Designing an antibody against prefoldin subunit alpha

The target is prefoldin subunit alpha from a Micrarchaeota archaeon.

Target sequence: MKQEEILAHARMYSQQKQAVEKEVEKLSVSLMELRNSVKTVEELEENAGLVPIGGGAFVHADLHKEKVVIPIGSGYAKEYTPKDADKEISKRIELTENALKKMRGELGKIDEQMARLEKEYRALKKE

Starting antibody Fv, with heavy (HC) and light (LC) chains each numbered sequentially: VH: EVQLVESGGGLVQPGGSLRLSCAASGFTFSAYAMDWVRQAPGKGLEWVADVDPDDGDAIYNQRFKGRFTLSVDRSKNTLYLQMNSLRAEDTAVYYCARLSETLFGFHYWGQGTLVTVSS VL: DIQMTQSPSSLSASVGDRVTITCKASQDVGDALAWYQQKPGKAPKLLIYSADSLQTGVPSRFSGSGSGTDFTLTISSLQPEDFATYYCQQLDEFPFTFGQGTKVEIK

Nothing here comes from a binding experiment; every structure and outcome is a computed prediction.

1. The first candidate is HC Asp52Asn + LC Ser50Asp + LC Phe94Asp. In the starting design, our parent, HC Asp52 forms a salt bridge with target Lys119, LC Ser50 grazes target Arg11, and LC Phe94 rests against target Lys125. There is reason to expect that these substitutions make binding weaker. No reliable pose emerges, so any explanation is an inference, but losing both a charge pair and an aromatic contact could be costly.

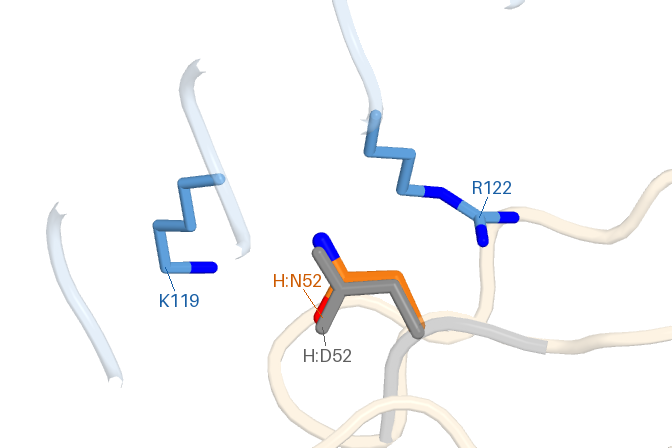
HC Asp52Asn, overlaid on the parent's pose near target Lys119 and Arg122, with the old side chain gray, the new one orange and target residues blue. The close-ups each come from a single predicted structure, whose polar contacts are dashed; some don't hold up in repeat predictions, and the text doesn't count them.

2. Next comes HC Asp57Leu + HC Glu101Asp + HC Phe104Ala. Asp57 pairs with target Arg122 and Lys126, Glu101 pairs with target Lys17, and Phe104 lies against target Leu7 and Tyr121. Predicted binding comes out level with the parent, which stays. Leu57 keeps only a backbone hydrogen bond to Arg122, Asp101 preserves the Lys17 salt bridge, and Ala104 has no lasting contact. New hydrogen bonds from HC Thr28 and Tyr32 may offset the losses.

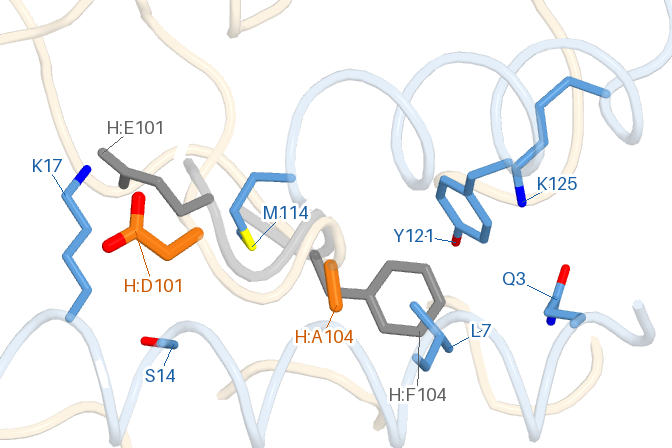
HC Glu101Asp + HC Phe104Ala, with target Leu7, Lys17, Met114 and Tyr121.

3. In HC Asp50Arg + HC Thr102Ser + LC Ser50Pro, HC Asp50 starts out in a salt bridge with target Arg122. HC Thr102 only brushes target Ala10 and Ser14, as LC Ser50 does target Arg11. When these substitutions enter the parent, predicted binding declines. The model cannot place the antibody with confidence. Setting one arginine opposite another is a plausible cause, though the three changes cannot be separated.

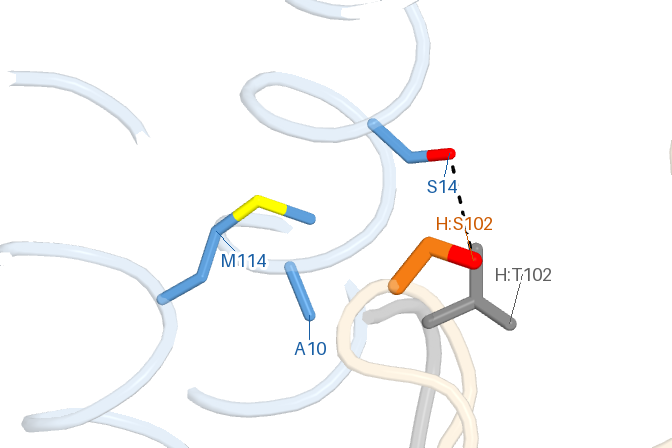
HC Thr102Ser, with target Ala10, Ser14 and Met114.

4. HC Asp57Tyr + HC Ala58Glu + LC Thr56Asn replaces the acid that pairs with target Arg122 and Lys126, along with residues that skim target Arg122 and Gln18, respectively. We can expect this combination to weaken binding. Its pose is uncertain. Candidate 2 tolerated leucine at HC 57, so the missing charge alone is an unconvincing explanation; the bulky ring or the other substitutions may matter.

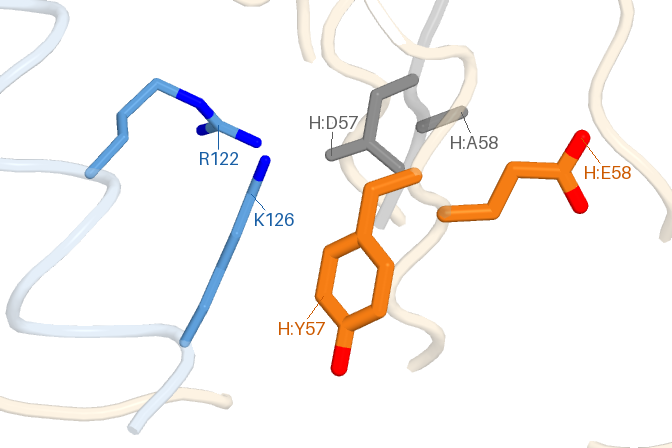
HC Asp57Tyr + HC Ala58Glu, with target Arg122 and Lys126.

5. This candidate carries HC Ala31Arg + HC Ala33Gln + HC Leu103Gly. Both alanines sit at the edge of contact with target Glu118, while Leu103, in CDR-H3, nestles among target Ala10, Leu117, Glu118 and Tyr121. The computed result is a loss in binding relative to the parent, with no dependable pose. Glycine has no side chain to cover that largely hydrophobic patch, and it probably loosens the loop too.

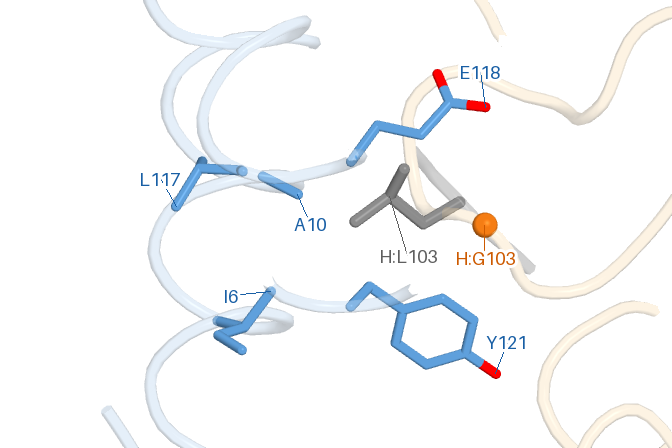
HC Leu103Gly, with target Ala10, Leu117, Glu118 and Tyr121.

6. HC Asp50Pro + HC Asp54Asn + HC Phe104Ser changes the salt bridge partners of target Arg122 and Lys119, plus the ring against target Leu7 and Tyr121. With these in place, modelled binding drops. No convincing complex forms. Since alanine was tolerated at HC 104, suspicion falls more on removing two acids from CDR-H2, which faces a basic stretch of the target.

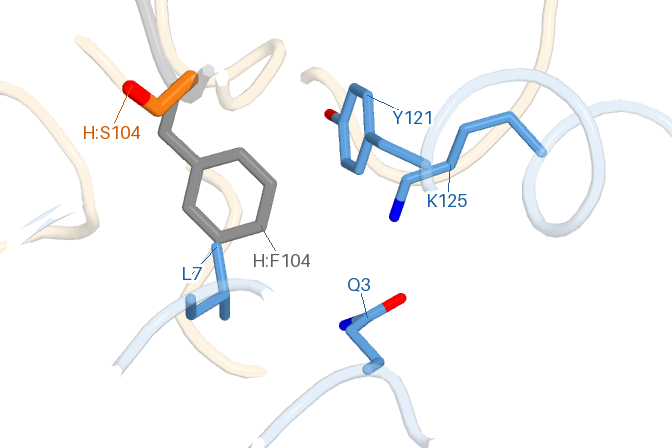
HC Phe104Ser, overlaid on the parent's pose near target Leu7 and Tyr121.

7. The next set is HC Glu101Phe + LC Ser53Asn + LC Asp92Leu. HC Glu101 touches target Lys17 and Met114, LC Ser53 is just within reach of target Arg11, and LC Asp92 pairs with target Lys125. Binding is expected to be neither stronger nor weaker, so the parent stays. The pose shifts, and Phe101 settles on a broad patch including target Leu7, Met114, Leu117 and Tyr121. Leu92 loses contact and HC Asp57 releases target Arg122, suggesting an even trade of polar contacts for hydrophobic ones.

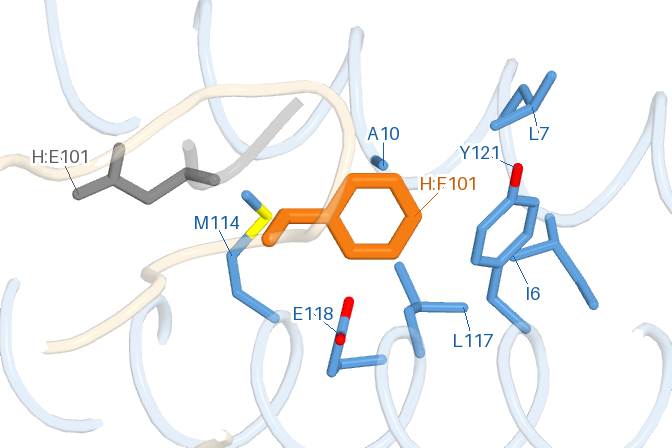
HC Glu101Phe, with target Leu7, Ala10, Met114, Leu117 and Tyr121.

8. HC Asp50Ser + LC Leu91Val + LC Phe94Gln works around the target's C-terminal end. There HC Asp50 pairs with target Arg122, the LC Leu91 backbone hydrogen bonds to target Tyr121, and LC Phe94 leans on target Lys125. In the prediction, binding falls short of the parent's, and the pose is unresolved. Three different replacements for HC Asp50 have now accompanied losses, which suggests its charge matters, although none was tested alone.

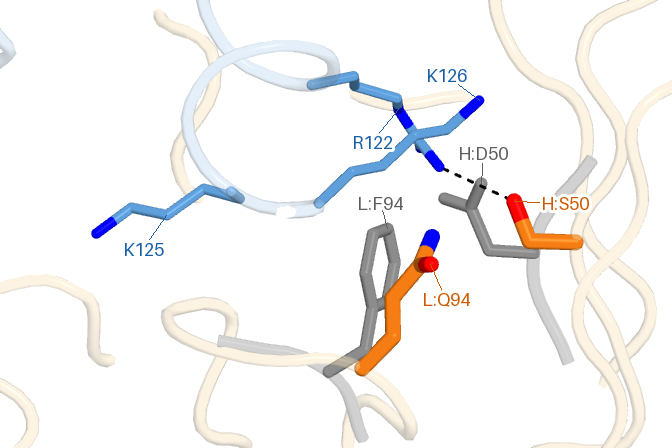
LC Phe94Gln + HC Asp50Ser, with target Arg122, Lys125 and Lys126.

9. With HC Asp57Ala + HC Leu103Val + LC Ser53Glu, the changes fall on an acid facing target Arg122 and Lys126, the leucine against target Leu117 and Tyr121, and a serine near target Arg11. Once they are introduced, predicted binding declines. There is no trustworthy pose to inspect. Valine is hydrophobic but shorter than leucine and branched nearer the backbone, so it may fail to reach the same patch.

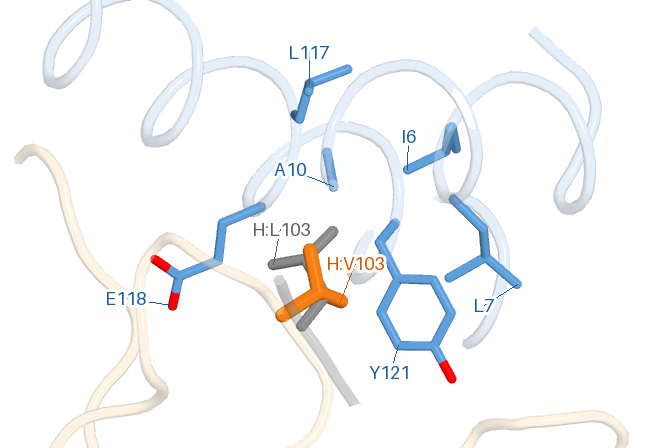
HC Leu103Val, with target Ala10, Leu117, Glu118 and Tyr121.

10. HC Ala33Pro + HC Ala58Leu + LC Ser50Val alters three marginal contacts: both alanines lie near target Arg122, Ala33 also near target Glu118, and the serine near target Arg11. There is reason to expect weaker binding, and the antibody finds no clear placement. Such light contacts do not explain the loss, though proline might distort the CDR-H1 backbone.

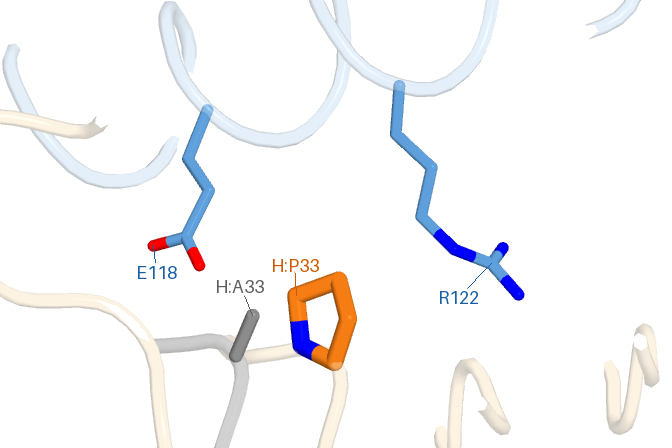
HC Ala33Pro, with target Glu118 and Arg122.

11. Now consider HC Ala33Ile + LC Asp92Arg + LC Phe94Tyr. HC Ala33 hardly reaches target Glu118 and Arg122, while LC Asp92 and Phe94 both engage target Lys125. The computed result is a gain in binding, and this candidate becomes the parent. Ile33 lies against target Glu118, Lys119 and Arg122, and Tyr94 touches both Arg122 and Lys125. Arg92 makes a backbone hydrogen bond to target Tyr121 but brings positive charge close to Lys125. Long charged side chains have greasy stems, and covering them may outweigh that repulsion.

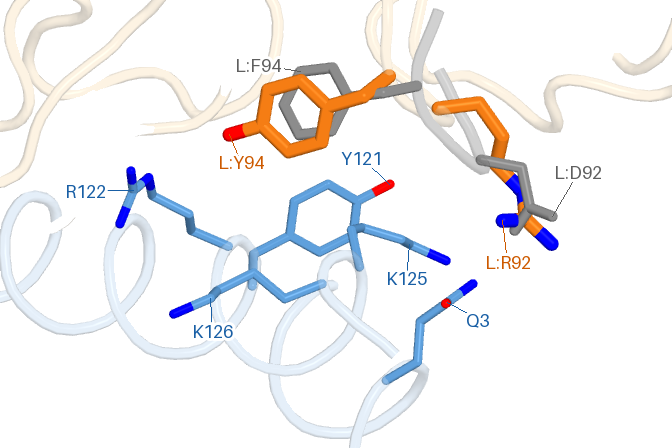
LC Asp92Arg + LC Phe94Tyr, with target Tyr121, Arg122 and Lys125.

12. HC Asp57Glu + HC Thr102Val + LC Thr56His follows. In the new parent, HC Asp57 pairs with target Arg122 and Lys126, HC Thr102 grazes target Met114, and LC Thr56 hydrogen bonds to target Glu21. On adding these substitutions, predicted binding holds steady, and the parent is kept. Glu57 retains only the Lys126 salt bridge, and His56 touches Glu21 without the hydrogen bond. Val102 gains packing against target Ala10 and Met114, perhaps balancing the account.

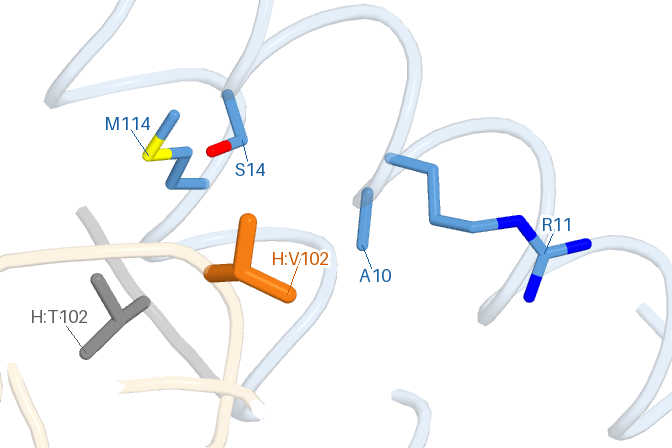
HC Thr102Val, with target Ala10, Ser14 and Met114.

13. In HC Tyr32Lys + HC Ile33Tyr + HC Phe104Leu, the outgoing Tyr32 contacts target Ala115, Ile33 covers target Glu118, Lys119 and Arg122, and Phe104 meets target Leu7 and Tyr121. These substitutions are expected to make binding weaker. Each new residue keeps those partners, but the pose moves. HC Ser30 and Asp52 lose contacts with Lys119, and HC Asp57 loses its backbone hydrogen bond to Arg122. Tyrosine may be too large for HC 33, nudging its neighbors away.

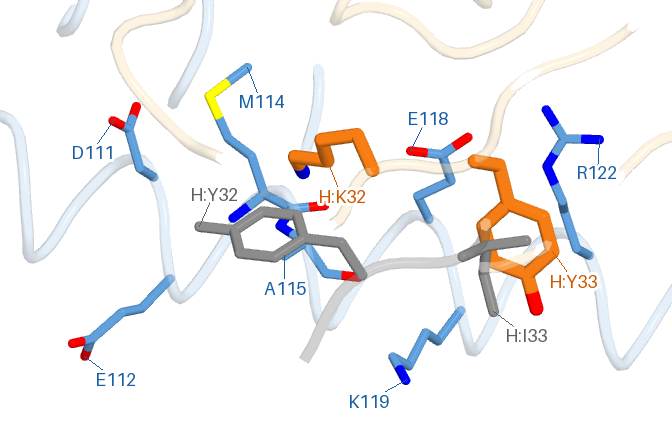
HC Ile33Tyr + HC Tyr32Lys, with target Ala115, Glu118, Lys119 and Arg122.

14. HC Leu99Lys + HC Glu101Asp + LC Arg92Asp changes a leucine resting on target Glu118, an acid paired with target Lys17, and the arginine beside target Tyr121 and Lys125. Modelled binding shows a gain over the parent, and all three substitutions are carried forward. Lys99 keeps the packing on Glu118 and adds a salt bridge, while Asp92 restores the one to Lys125. Asp101 behaves much as glutamate did, still near the like charges of target Glu21 and Asp111. The two added charge pairs are the likeliest explanation.

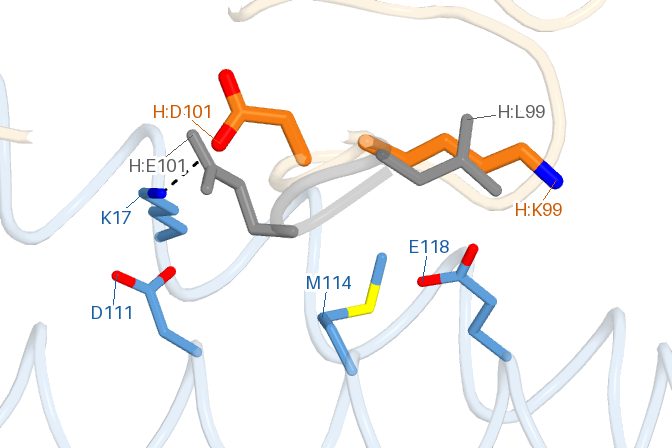
HC Glu101Asp + HC Leu99Lys, with target Lys17, Asp111 and Glu118.

15. Next is HC Asp101Pro + LC Ala32Leu + LC Asp92Arg. HC Asp101 pairs with target Lys17 amid nearby acids, LC Ala32 has no stable partner, and LC Asp92 pairs with target Lys125. When these enter the parent, predicted binding improves, making this the new parent. Pro101 sits against target Ser14 and Met114, and neighboring HC Thr102 now contacts target Met114, Ala115 and Glu118. Leu32 reaches target Leu7, and this time Arg92 finds a salt bridge with target Glu4. Closer packing and less charge repulsion probably both contribute.

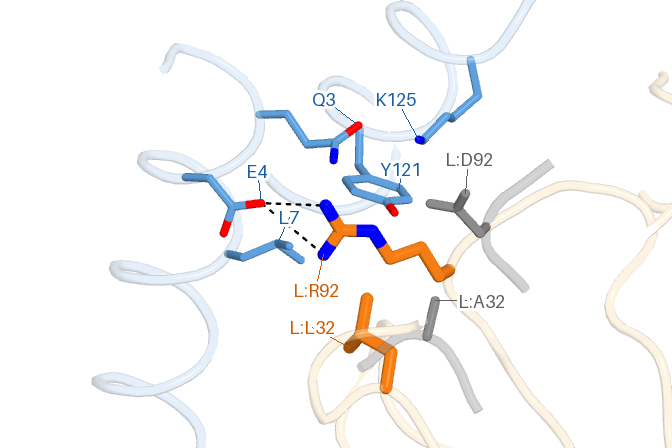
LC Asp92Arg + LC Ala32Leu, with target Glu4, Leu7, Tyr121 and Lys125.

16. HC Pro101Asp + HC Thr102Val + LC Arg92Asp replaces the two CDR-H3 residues flanking target Met114 and the arginine paired with target Glu4. There is reason to expect that this weakens binding, so the parent stays. The aspartates regain salt bridges to target Lys17 and Lys125, but Asp101 again sits near target Asp111, Val102 scarcely meets Met114, and HC Leu103 loses target Leu117. The recovered charge pairs apparently cannot make up for looser CDR-H3 packing and the lost Glu4 bridge.

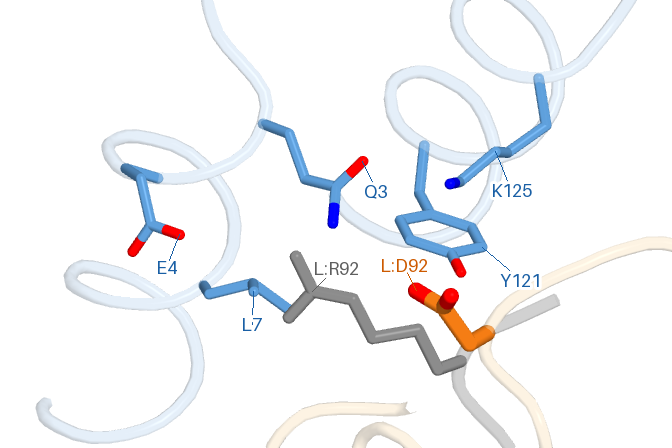
LC Arg92Asp, with target Glu4, Tyr121 and Lys125.

Candidate 15 is the best design overall. It differs from the start by HC Ala33Ile + HC Leu99Lys + HC Glu101Pro + LC Ala32Leu + LC Asp92Arg + LC Phe94Tyr. Its predicted binding is far better than the starting design's, though the modelled interface carries only moderate confidence.

Final sequence: VH: EVQLVESGGGLVQPGGSLRLSCAASGFTFSAYIMDWVRQAPGKGLEWVADVDPDDGDAIYNQRFKGRFTLSVDRSKNTLYLQMNSLRAEDTAVYYCARKSPTLFGFHYWGQGTLVTVSS VL: DIQMTQSPSSLSASVGDRVTITCKASQDVGDLLAWYQQKPGKAPKLLIYSADSLQTGVPSRFSGSGSGTDFTLTISSLQPEDFATYYCQQLREYPFTFGQGTKVEIK

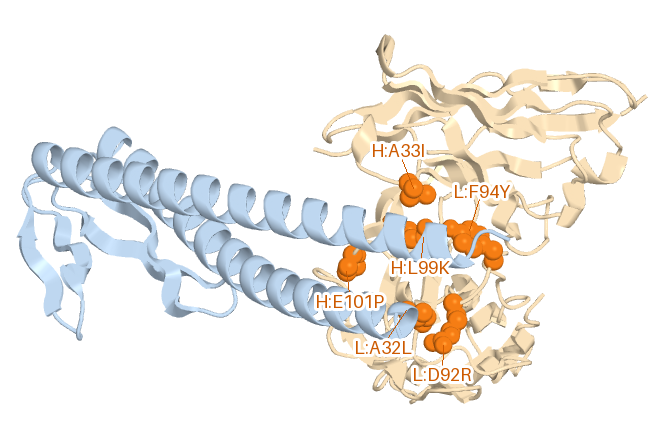
The whole final complex, with the target pale blue, the antibody pale orange and side chains that differ from the start as orange spheres.

So what does this target want? Every substitution was tested in company, so these preferences are inferred. The predictions favor acids at HC 50, 52 and 57 facing target Lys119, Arg122 and Lys126, with HC 57 tolerating some change. They also favor isoleucine at HC 33 against the stems of target Glu118, Lys119 and Arg122, lysine at HC 99 to pair with Glu118, and an aromatic ring at LC 94 against target Lys125.

On the target's hydrophobic helical surface, the predictions favor close packing: HC Pro101, Thr102 and Phe104 around Met114, HC Leu103 on Leu117 and Tyr121, and LC Leu32 on Leu7. LC 92 depends on its surroundings, with arginine favored when it can reach target Glu4 and aspartate offering a pairing with target Lys125 instead.

The predictions argue against removing the acid at HC 50, shrinking HC Leu103, putting glutamine, proline or tyrosine at HC 33, or trading the LC 94 ring for an acid or amide. Changes at LC Ser50 also appear only in weaker predictions, for reasons its slight contact leaves unclear.